Biochemist: The target is the divalent-cation tolerance protein CutA: MTKALLAYTTISDGEEARKLAHLLLTERIIACANILPPHQAIYRDDEDIHEGFEVGLLLKLLPDQETSLRAAIAKYHPYDIPAFLVWDAQTTTQFHEFLKTSCG

The starting design is an 88-residue minibinder: GRELTPDEKKNRHLRRRYRRQMRKFERHAAEETDLPKRLYLISRIISNAKRFIREARESALPGELRPNIESAERKVAEYEALYARLSQ

Computed backbone of the complex, before any changes:
């Protein structure tokens, strides 16, 4: 199989992203995490629109780890309702082998 | 009643976000039996409270949030002590 899963969440800052990424890697739920540069977030909360700053956290894993990742994000992500978006991806045989040795 | 000002709406947002995050993490930390994972969750509680304190102090109306800041400071002290005890 040459399929991978790309997952995306956002978090308050790089320190929080590092802590979450290290937990996910230690538990072998993901193979890789990219912590993106800070960005402005604009979002609705109840009746109001709010602004803040966040970092994106891009995660690379095998598709069969999605359920474990979803549970870990729900439990360990510092937000009450964290963003959790996933995309199916095709990848090279070599990178797929890296994912296989890194998660699971 | 009257419509809140933008500064009052920001304070309401800070209070609500803090309460929601603390409820989630206090529950998860209390339920967690794996010590390294429990310590991780406690560190999230501490970080959330410190973030709230910082943002509330930087608010345009920080006096409105003074009781909330004091409560969060007690939470930080409480959980830092717990973290230290569990980390031995």
């Amino acid at each position: 199989m040459t399929k991978a899963l790309l997952a995306y969440t956002t978090i308050s800052d790089g320190e929080e992203a590092r802590k979450l990424a290290h937990l996910l890697l230690t538990e072998r739920i993901i193979a890789c995490a990219n912590i993106l540069p800070p960005h402005q977030a604009i979002y609705r909360d109840d009746e109001d629109i709010h602004e803040g700053f966040e970092v994106g956290l891009l995660l690379k894993l095998l598709p069969d780890q999605e359920t474990s990742l979803r549970a870990a994000i729900a439990k360990y992500h510092p937000y009450d309702i964290p963003a959790f978006l996933v995309w199916d991806a095709q990848t090279t045989t070599q990178f797929h082998e890296f994912l296989k040795t890194s998660c699971g | 009643g009257r419509e809140l000002t933008p500064d009052e709406k920001k304070n309401r947002h800070l209070r609500r976000r803090y309460r929601r995050q603390m409820r989630k993490f206090e529950r998860h930390a209390a339920e967690e039996t794996d010590l390294p994972k429990r310590l991780y969750l406690i560190s999230r509680i501490i970080s959330n409270a410190k973030r709230f304190i910082r943002e509330a102090r930087e608010s345009a109306l920080p006096g409105e949030l003074r009781p909330n800041i004091e409560s969060a400071e007690r939470k930080v002290a409480e959980y830092e002590a717990l973290y230290a005890r569990l980390s031995q």

Where do they meet?

Structural biologist: Two binder helices cover the site. The first, rich in arginine and lysine, faces the target's Tyr43, its acidic stretch from Asp45 to Asp48, and its loop from His77 to Asp80. The second lies against target helices bearing Glu16, Lys19, Leu23, Glu27 and Tyr76. All structures and binding effects here are computed, not measured, and may be mistaken.

Biochemist: What does the first trial, arginine 12 to isoleucine, do?

Structural biologist: Predicted binding is about the same. This first-helix position gives up salt bridges to target Glu47 and Asp48, so they appear dispensable, although new hydrogen bonds from the second helix may compensate. The starting design remains the parent sequence, which changes only when a variant improves on it.

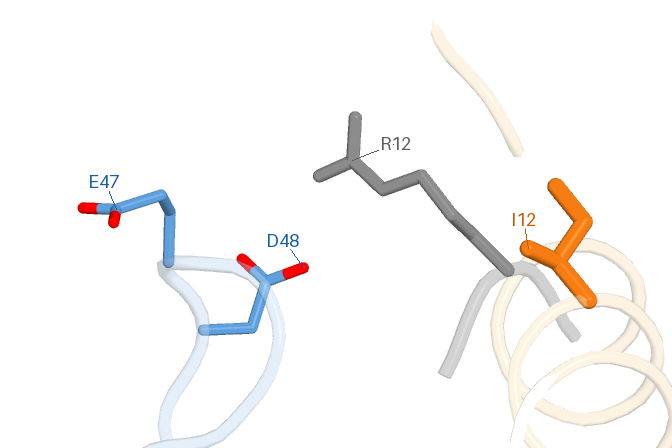
Arginine 12 to isoleucine near target Glu47 and Asp48, with the old side chain gray, the new one orange and target residues blue. The close-ups each come from a single predicted structure, whose polar contacts are dashed; the text counts only contacts that most of the models share.

Biochemist: And lysine 9 to arginine?

Structural biologist: There is no real change in predicted binding. Either side chain pairs with target Asp48 from the first helix, so the positive charge probably matters more than its shape.

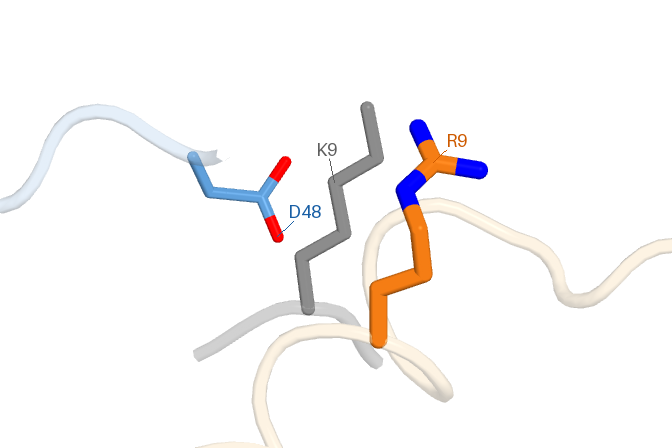
Lysine 9 to arginine beside target Asp48.

Biochemist: What about leucine 41 to lysine, on the second helix?

Structural biologist: Predicted binding is much weaker. Leucine rests against target Tyr76, and a charged group may be costly in that nonpolar contact. The variant cannot be placed reliably, so its own contacts are unknown.

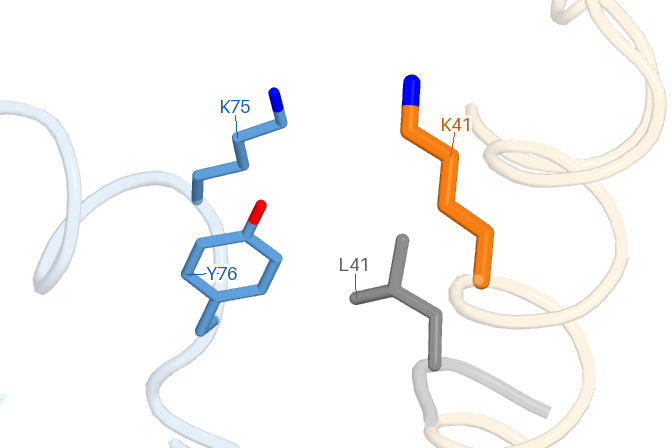
Leucine 41 to lysine with target Lys75 and Tyr76.

Biochemist: How do histidine 13 to tyrosine and lysine 24 to glutamine fare together?

Structural biologist: The pair makes predicted binding weaker. On the first helix, His13 hydrogen-bonds to target Tyr43 and Asp45, and Lys24 to the target backbone at Ala74 and Tyr79. Either set of bonds could be disturbed, but the variant's position is uncertain and neither replacement can be singled out.

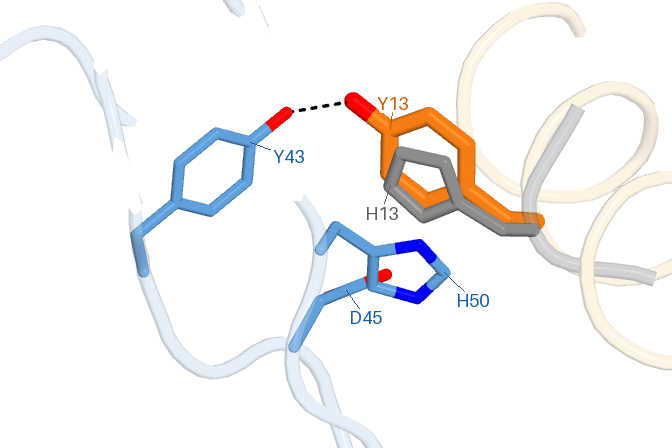
Histidine 13 to tyrosine among target Tyr43, Asp45 and His50.

Biochemist: What happens with glutamine 21 to arginine?

Structural biologist: Predicted binding becomes much stronger. Glutamine only grazes the target loop from the first helix, whereas arginine lies against its Tyr79 and Asp80 and forms a salt bridge with the latter. Extra reach and positive charge plausibly suit this acidic spot. Binder Arg51 also gains a salt bridge to target Asp13. This becomes the parent sequence.

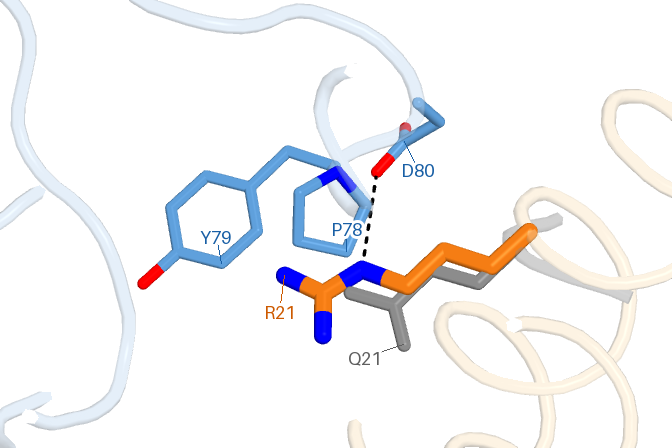
Glutamine 21 to arginine with target Pro78, Tyr79 and Asp80.

Biochemist: And arginine 12 to phenylalanine?

Structural biologist: That gives far weaker predicted binding. The salt bridges to target Glu47 and Asp48 go, but isoleucine loses those harmlessly in the starting design. Here binder His13 also loses its hydrogen bonds to target Tyr43 and Asp45, suggesting that the bulky ring unsettles how the helix sits.

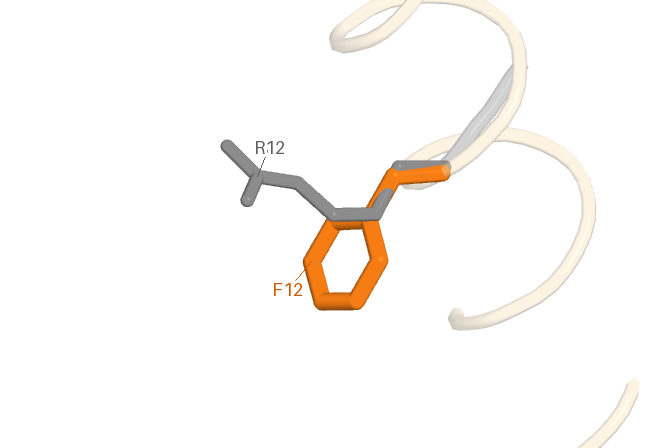
Arginine 12 to phenylalanine, with the old binder laid onto the new pose.

Biochemist: What does arginine 21 to lysine do?

Structural biologist: Binding is predicted to be weaker. Lysine still touches target Tyr79 and adds a hydrogen bond to target Ser12, but both this position and binder Arg20 lose their salt bridges to target Asp80. Charge alone apparently cannot reproduce the arrangement that arginine's broad, flat tip allows.

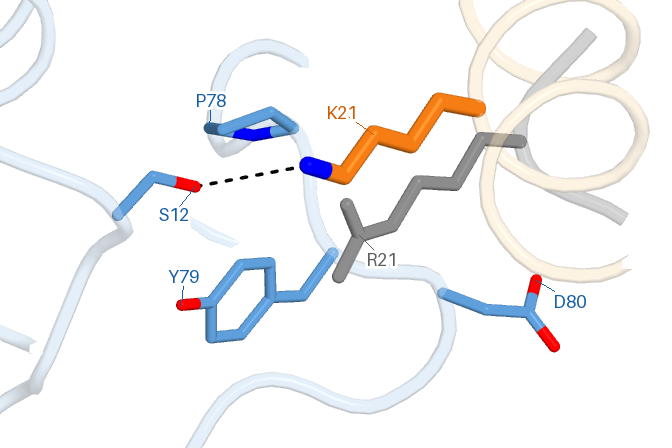
Arginine 21 to lysine near target Ser12, Tyr79 and Asp80.

Biochemist: How about leucine 41 to phenylalanine with arginine 44 to methionine?

Structural biologist: Together they make predicted binding much stronger. Phe41 covers target Lys75 as well as Tyr76. Arg44 pairs with target Glu16 but sits near the like charge of target Lys19, whereas neutral methionine packs against both. Broader packing and relief of repulsion could each help, though their shares are unknown. Binder Arg21 meanwhile trades its salt bridge for a hydrogen bond to target Ser12. Both replacements enter the parent sequence.

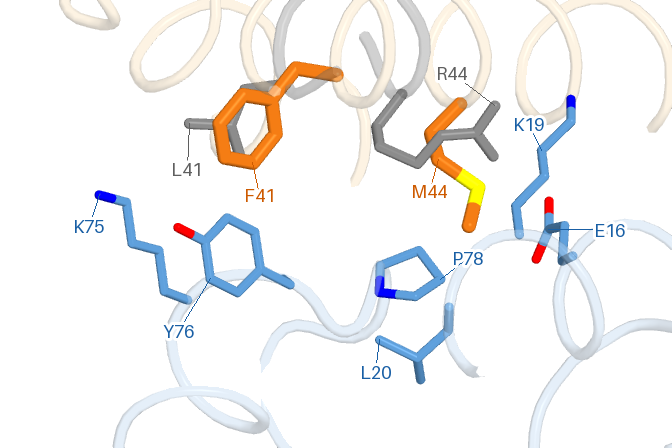
Leucine 41 to phenylalanine and arginine 44 to methionine with target Glu16, Lys19, Lys75 and Tyr76.

Biochemist: And phenylalanine 41 to serine?

Structural biologist: Predicted binding is far weaker. Small, polar serine keeps no lasting contact where the ring meets target Lys75 and Tyr76, which suggests that this position needs nonpolar bulk.

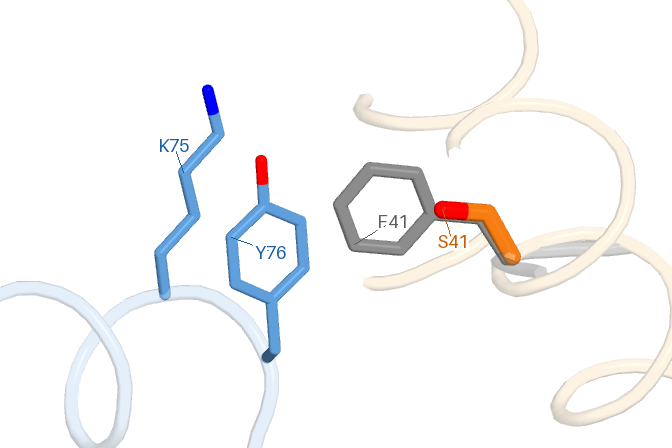
Phenylalanine 41 to serine beside target Lys75 and Tyr76.

Biochemist: What comes of lysine 24 to threonine plus arginine 51 to tyrosine?

Structural biologist: Much weaker predicted binding. Threonine appears too short for lysine's hydrogen bonds to the target backbone at Ala74, His77 and Tyr79. On the second helix, tyrosine still touches target Ser12 but gives up salt bridges to target Asp13 and Glu16. Either loss, or both, could be responsible.

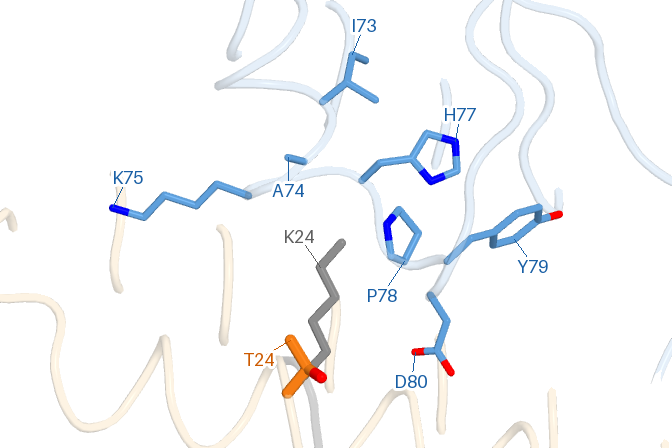
Lysine 24 to threonine near target Ala74, His77 and Tyr79.

Biochemist: What about arginine 21 to valine?

Structural biologist: Predicted binding hardly moves. Valine gives up target Ser12 and Tyr79 and settles against target Pro78, as does binder Met44. Arg21 already lacks its salt bridge in this parent sequence, so nonpolar packing may be a fair exchange. Arginine stays.

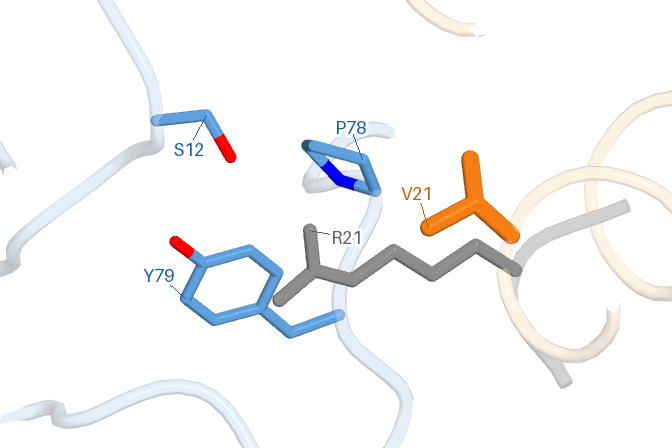
Arginine 21 to valine with target Ser12, Pro78 and Tyr79.

Biochemist: And histidine 13 to lysine?

Structural biologist: This trial has weaker predicted binding. Lysine abandons histidine's contacts with target Tyr43, Asp45 and His50 to pair with target Asp48, while binder Lys9, Arg12 and Arg16 each lose a salt bridge. Another positive charge may simply compete with its neighbors.

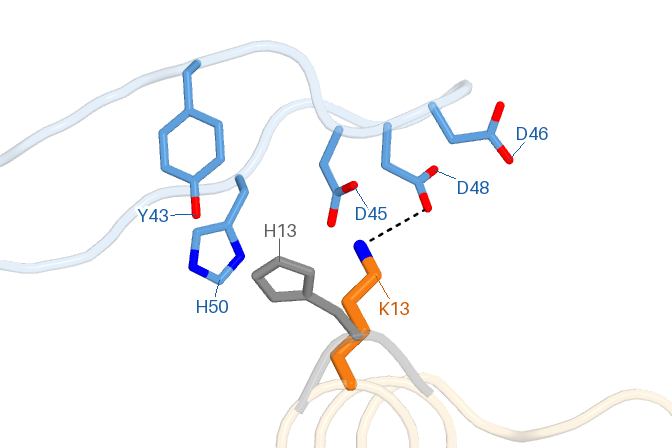
Histidine 13 to lysine among target Tyr43, Asp45, Asp48 and His50.

Biochemist: What does serine 43 to alanine do?

Structural biologist: It leaves predicted binding essentially unchanged. Both small residues touch target Lys19 from the second helix, so the hydroxyl seems unnecessary. The parent sequence keeps serine.

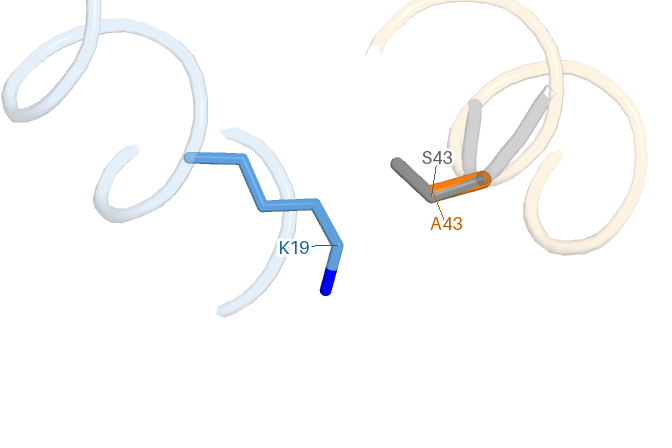
Serine 43 to alanine beside target Lys19.

Biochemist: How do histidine 28 to glutamine and lysine 37 to tryptophan fare?

Structural biologist: Binding is predicted to be much weaker. His28, on the first helix, leans on target Lys75. Lys37, on the second, touches target Tyr76 and pairs with target Glu27. Tryptophan cannot supply that salt bridge, but with two replacements and no dependable model of the complex, the cause stays open.

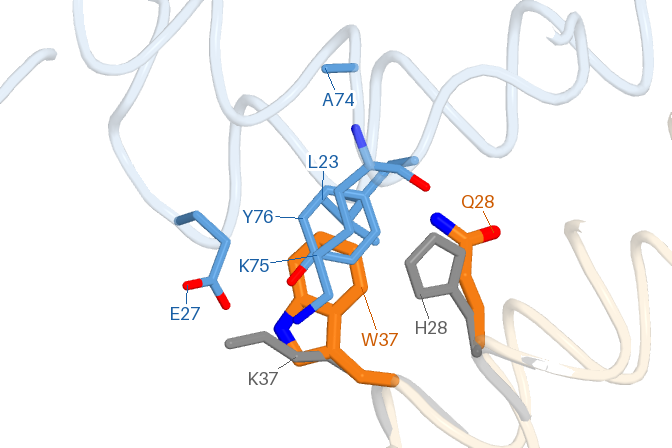
Histidine 28 to glutamine and lysine 37 to tryptophan, laid onto the earlier pose, near target Glu27, Lys75 and Tyr76.

Biochemist: And arginine 20 to threonine with phenylalanine 41 to aspartate?

Structural biologist: Predicted binding is again far weaker. Threonine, on the first helix, still touches target Asp80 but loses the salt bridge to target Asp45. Aspartate scarcely reaches target Tyr76. That fits the other polar replacements at position 41, though threonine may contribute too.

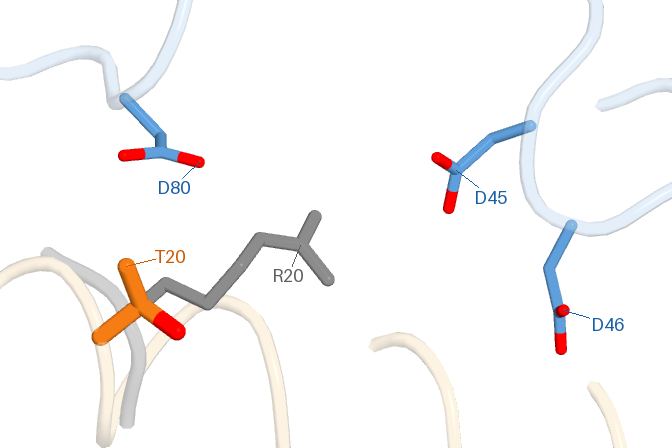
Arginine 20 to threonine with target Asp45, Asp46 and Asp80.

Biochemist: What about phenylalanine 25 to tyrosine with lysine 37 to arginine?

Structural biologist: The combination has weaker predicted binding. Tyrosine keeps the first helix's ring contacts with target Tyr76, His77 and Pro78, and both new residues hydrogen-bond to that Tyr76. Arginine still pairs with target Glu27, but loses lysine's packing and approaches the positive target Lys75. Repulsion or the cost of burying a hydroxyl might outweigh the added bonds.

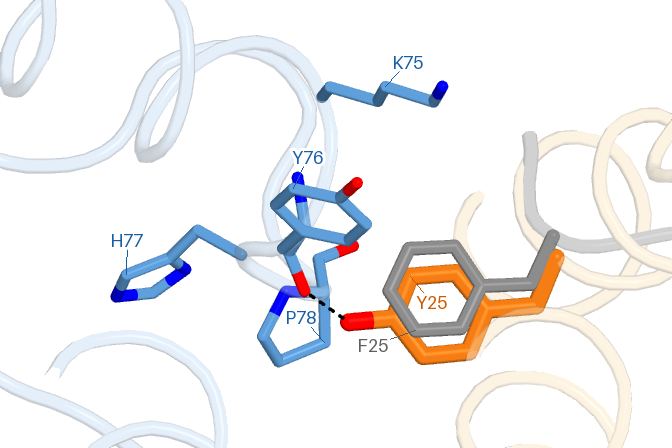
Phenylalanine 25 to tyrosine near target Tyr76, His77 and Pro78.

Biochemist: And phenylalanine 25 to leucine?

Structural biologist: Predicted binding is stronger. Leucine drops the contacts with target Tyr76 and His77 and keeps target Pro78, which binder Met44 now also reaches. A smaller side chain may let the helices settle around the proline, though the contacts do not fully explain the gain. Leucine joins the parent sequence.

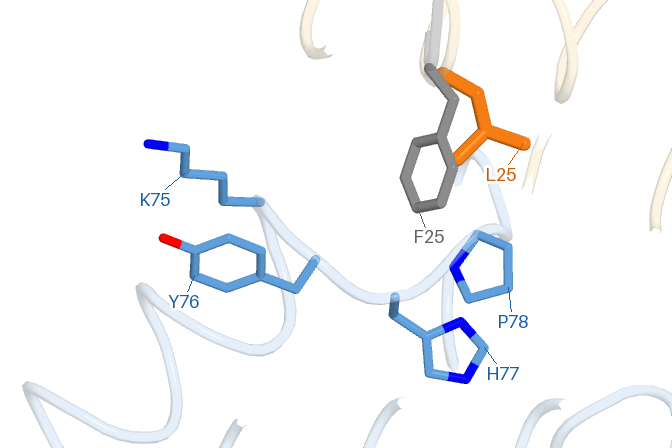
Phenylalanine 25 to leucine near target Tyr76, His77 and Pro78.

Biochemist: What does arginine 16 to proline do?

Structural biologist: It makes predicted binding weaker. The salt bridge to target Asp46 disappears, binder Lys9 loses its own to target Asp48, and binder His13 leaves target Tyr43. Proline lacks the backbone hydrogen that a helix relies on, so it may distort the first helix.

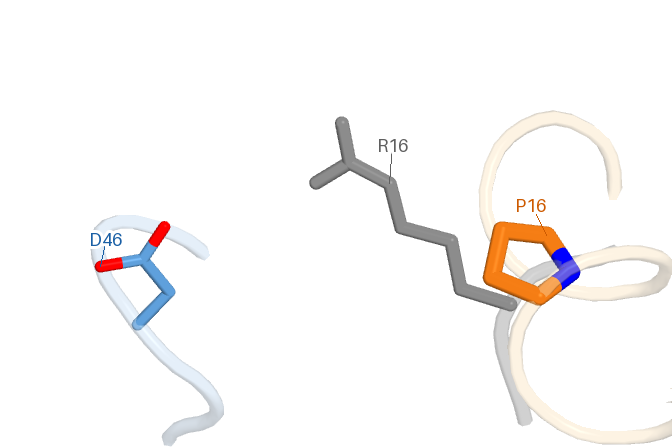
Arginine 16 to proline beside target Asp46.

Biochemist: And lysine 10 to leucine?

Structural biologist: Predicted binding stays level. Lysine only brushes target Glu51 and leucine makes no persistent contact, so this first-helix position seems peripheral. The replacement is not kept.

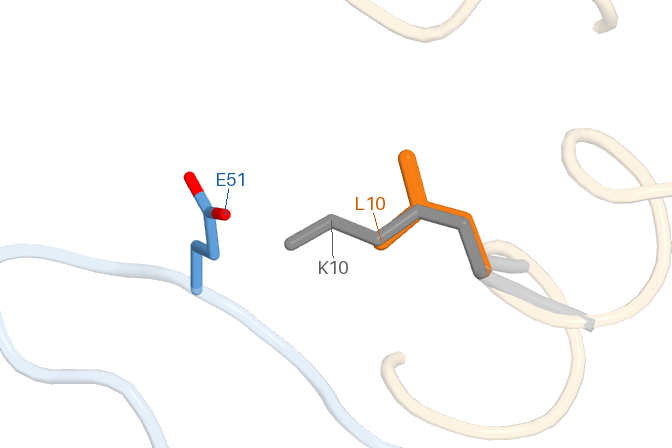
Lysine 10 to leucine near target Glu51.

Biochemist: Which design ranks highest overall?

Structural biologist: The one carrying Arg21, Leu25, Phe41 and Met44, with a confidently modelled interface and much stronger predicted binding than the start: GRELTPDEKKNRHLRRRYRRRMRKLERHAAEETDLPKRLYFISMIISNAKRFIREARESALPGELRPNIESAERKVAEYEALYARLSQ

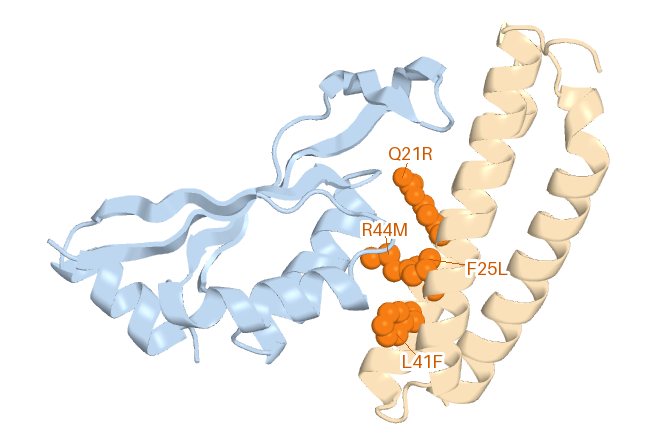
The final complex, with the target pale blue, the binder pale orange and side chains that differ from the start as orange spheres.

Biochemist: So what does this target want from a binder?

Structural biologist: The predictions favor a nonpolar center bordered by well-placed positive charges. In the binder's center, that means a large hydrophobic residue at 41, beside Tyr40, against target Tyr76, and leucine at 25 against target Pro78. Methionine at 44 is favored between target Glu16 and Lys19, at least together with Phe41.

Around these, they favor histidine at 13 against target Tyr43 and Asp45, and arginine over glutamine or lysine at 21, with valine comparable once Phe41 and Met44 are present. Binder Arg20, Lys37 and Arg51 meet target acids, and Lys24 meets the target backbone. All look worth keeping, though their support comes only from paired replacements.

Binder positions 9, 10 and 43 appear tolerant. The predictions argue against polar or charged residues at 41, phenylalanine at 12, proline within the first helix, and extra positive charge that displaces a well-fitted contact.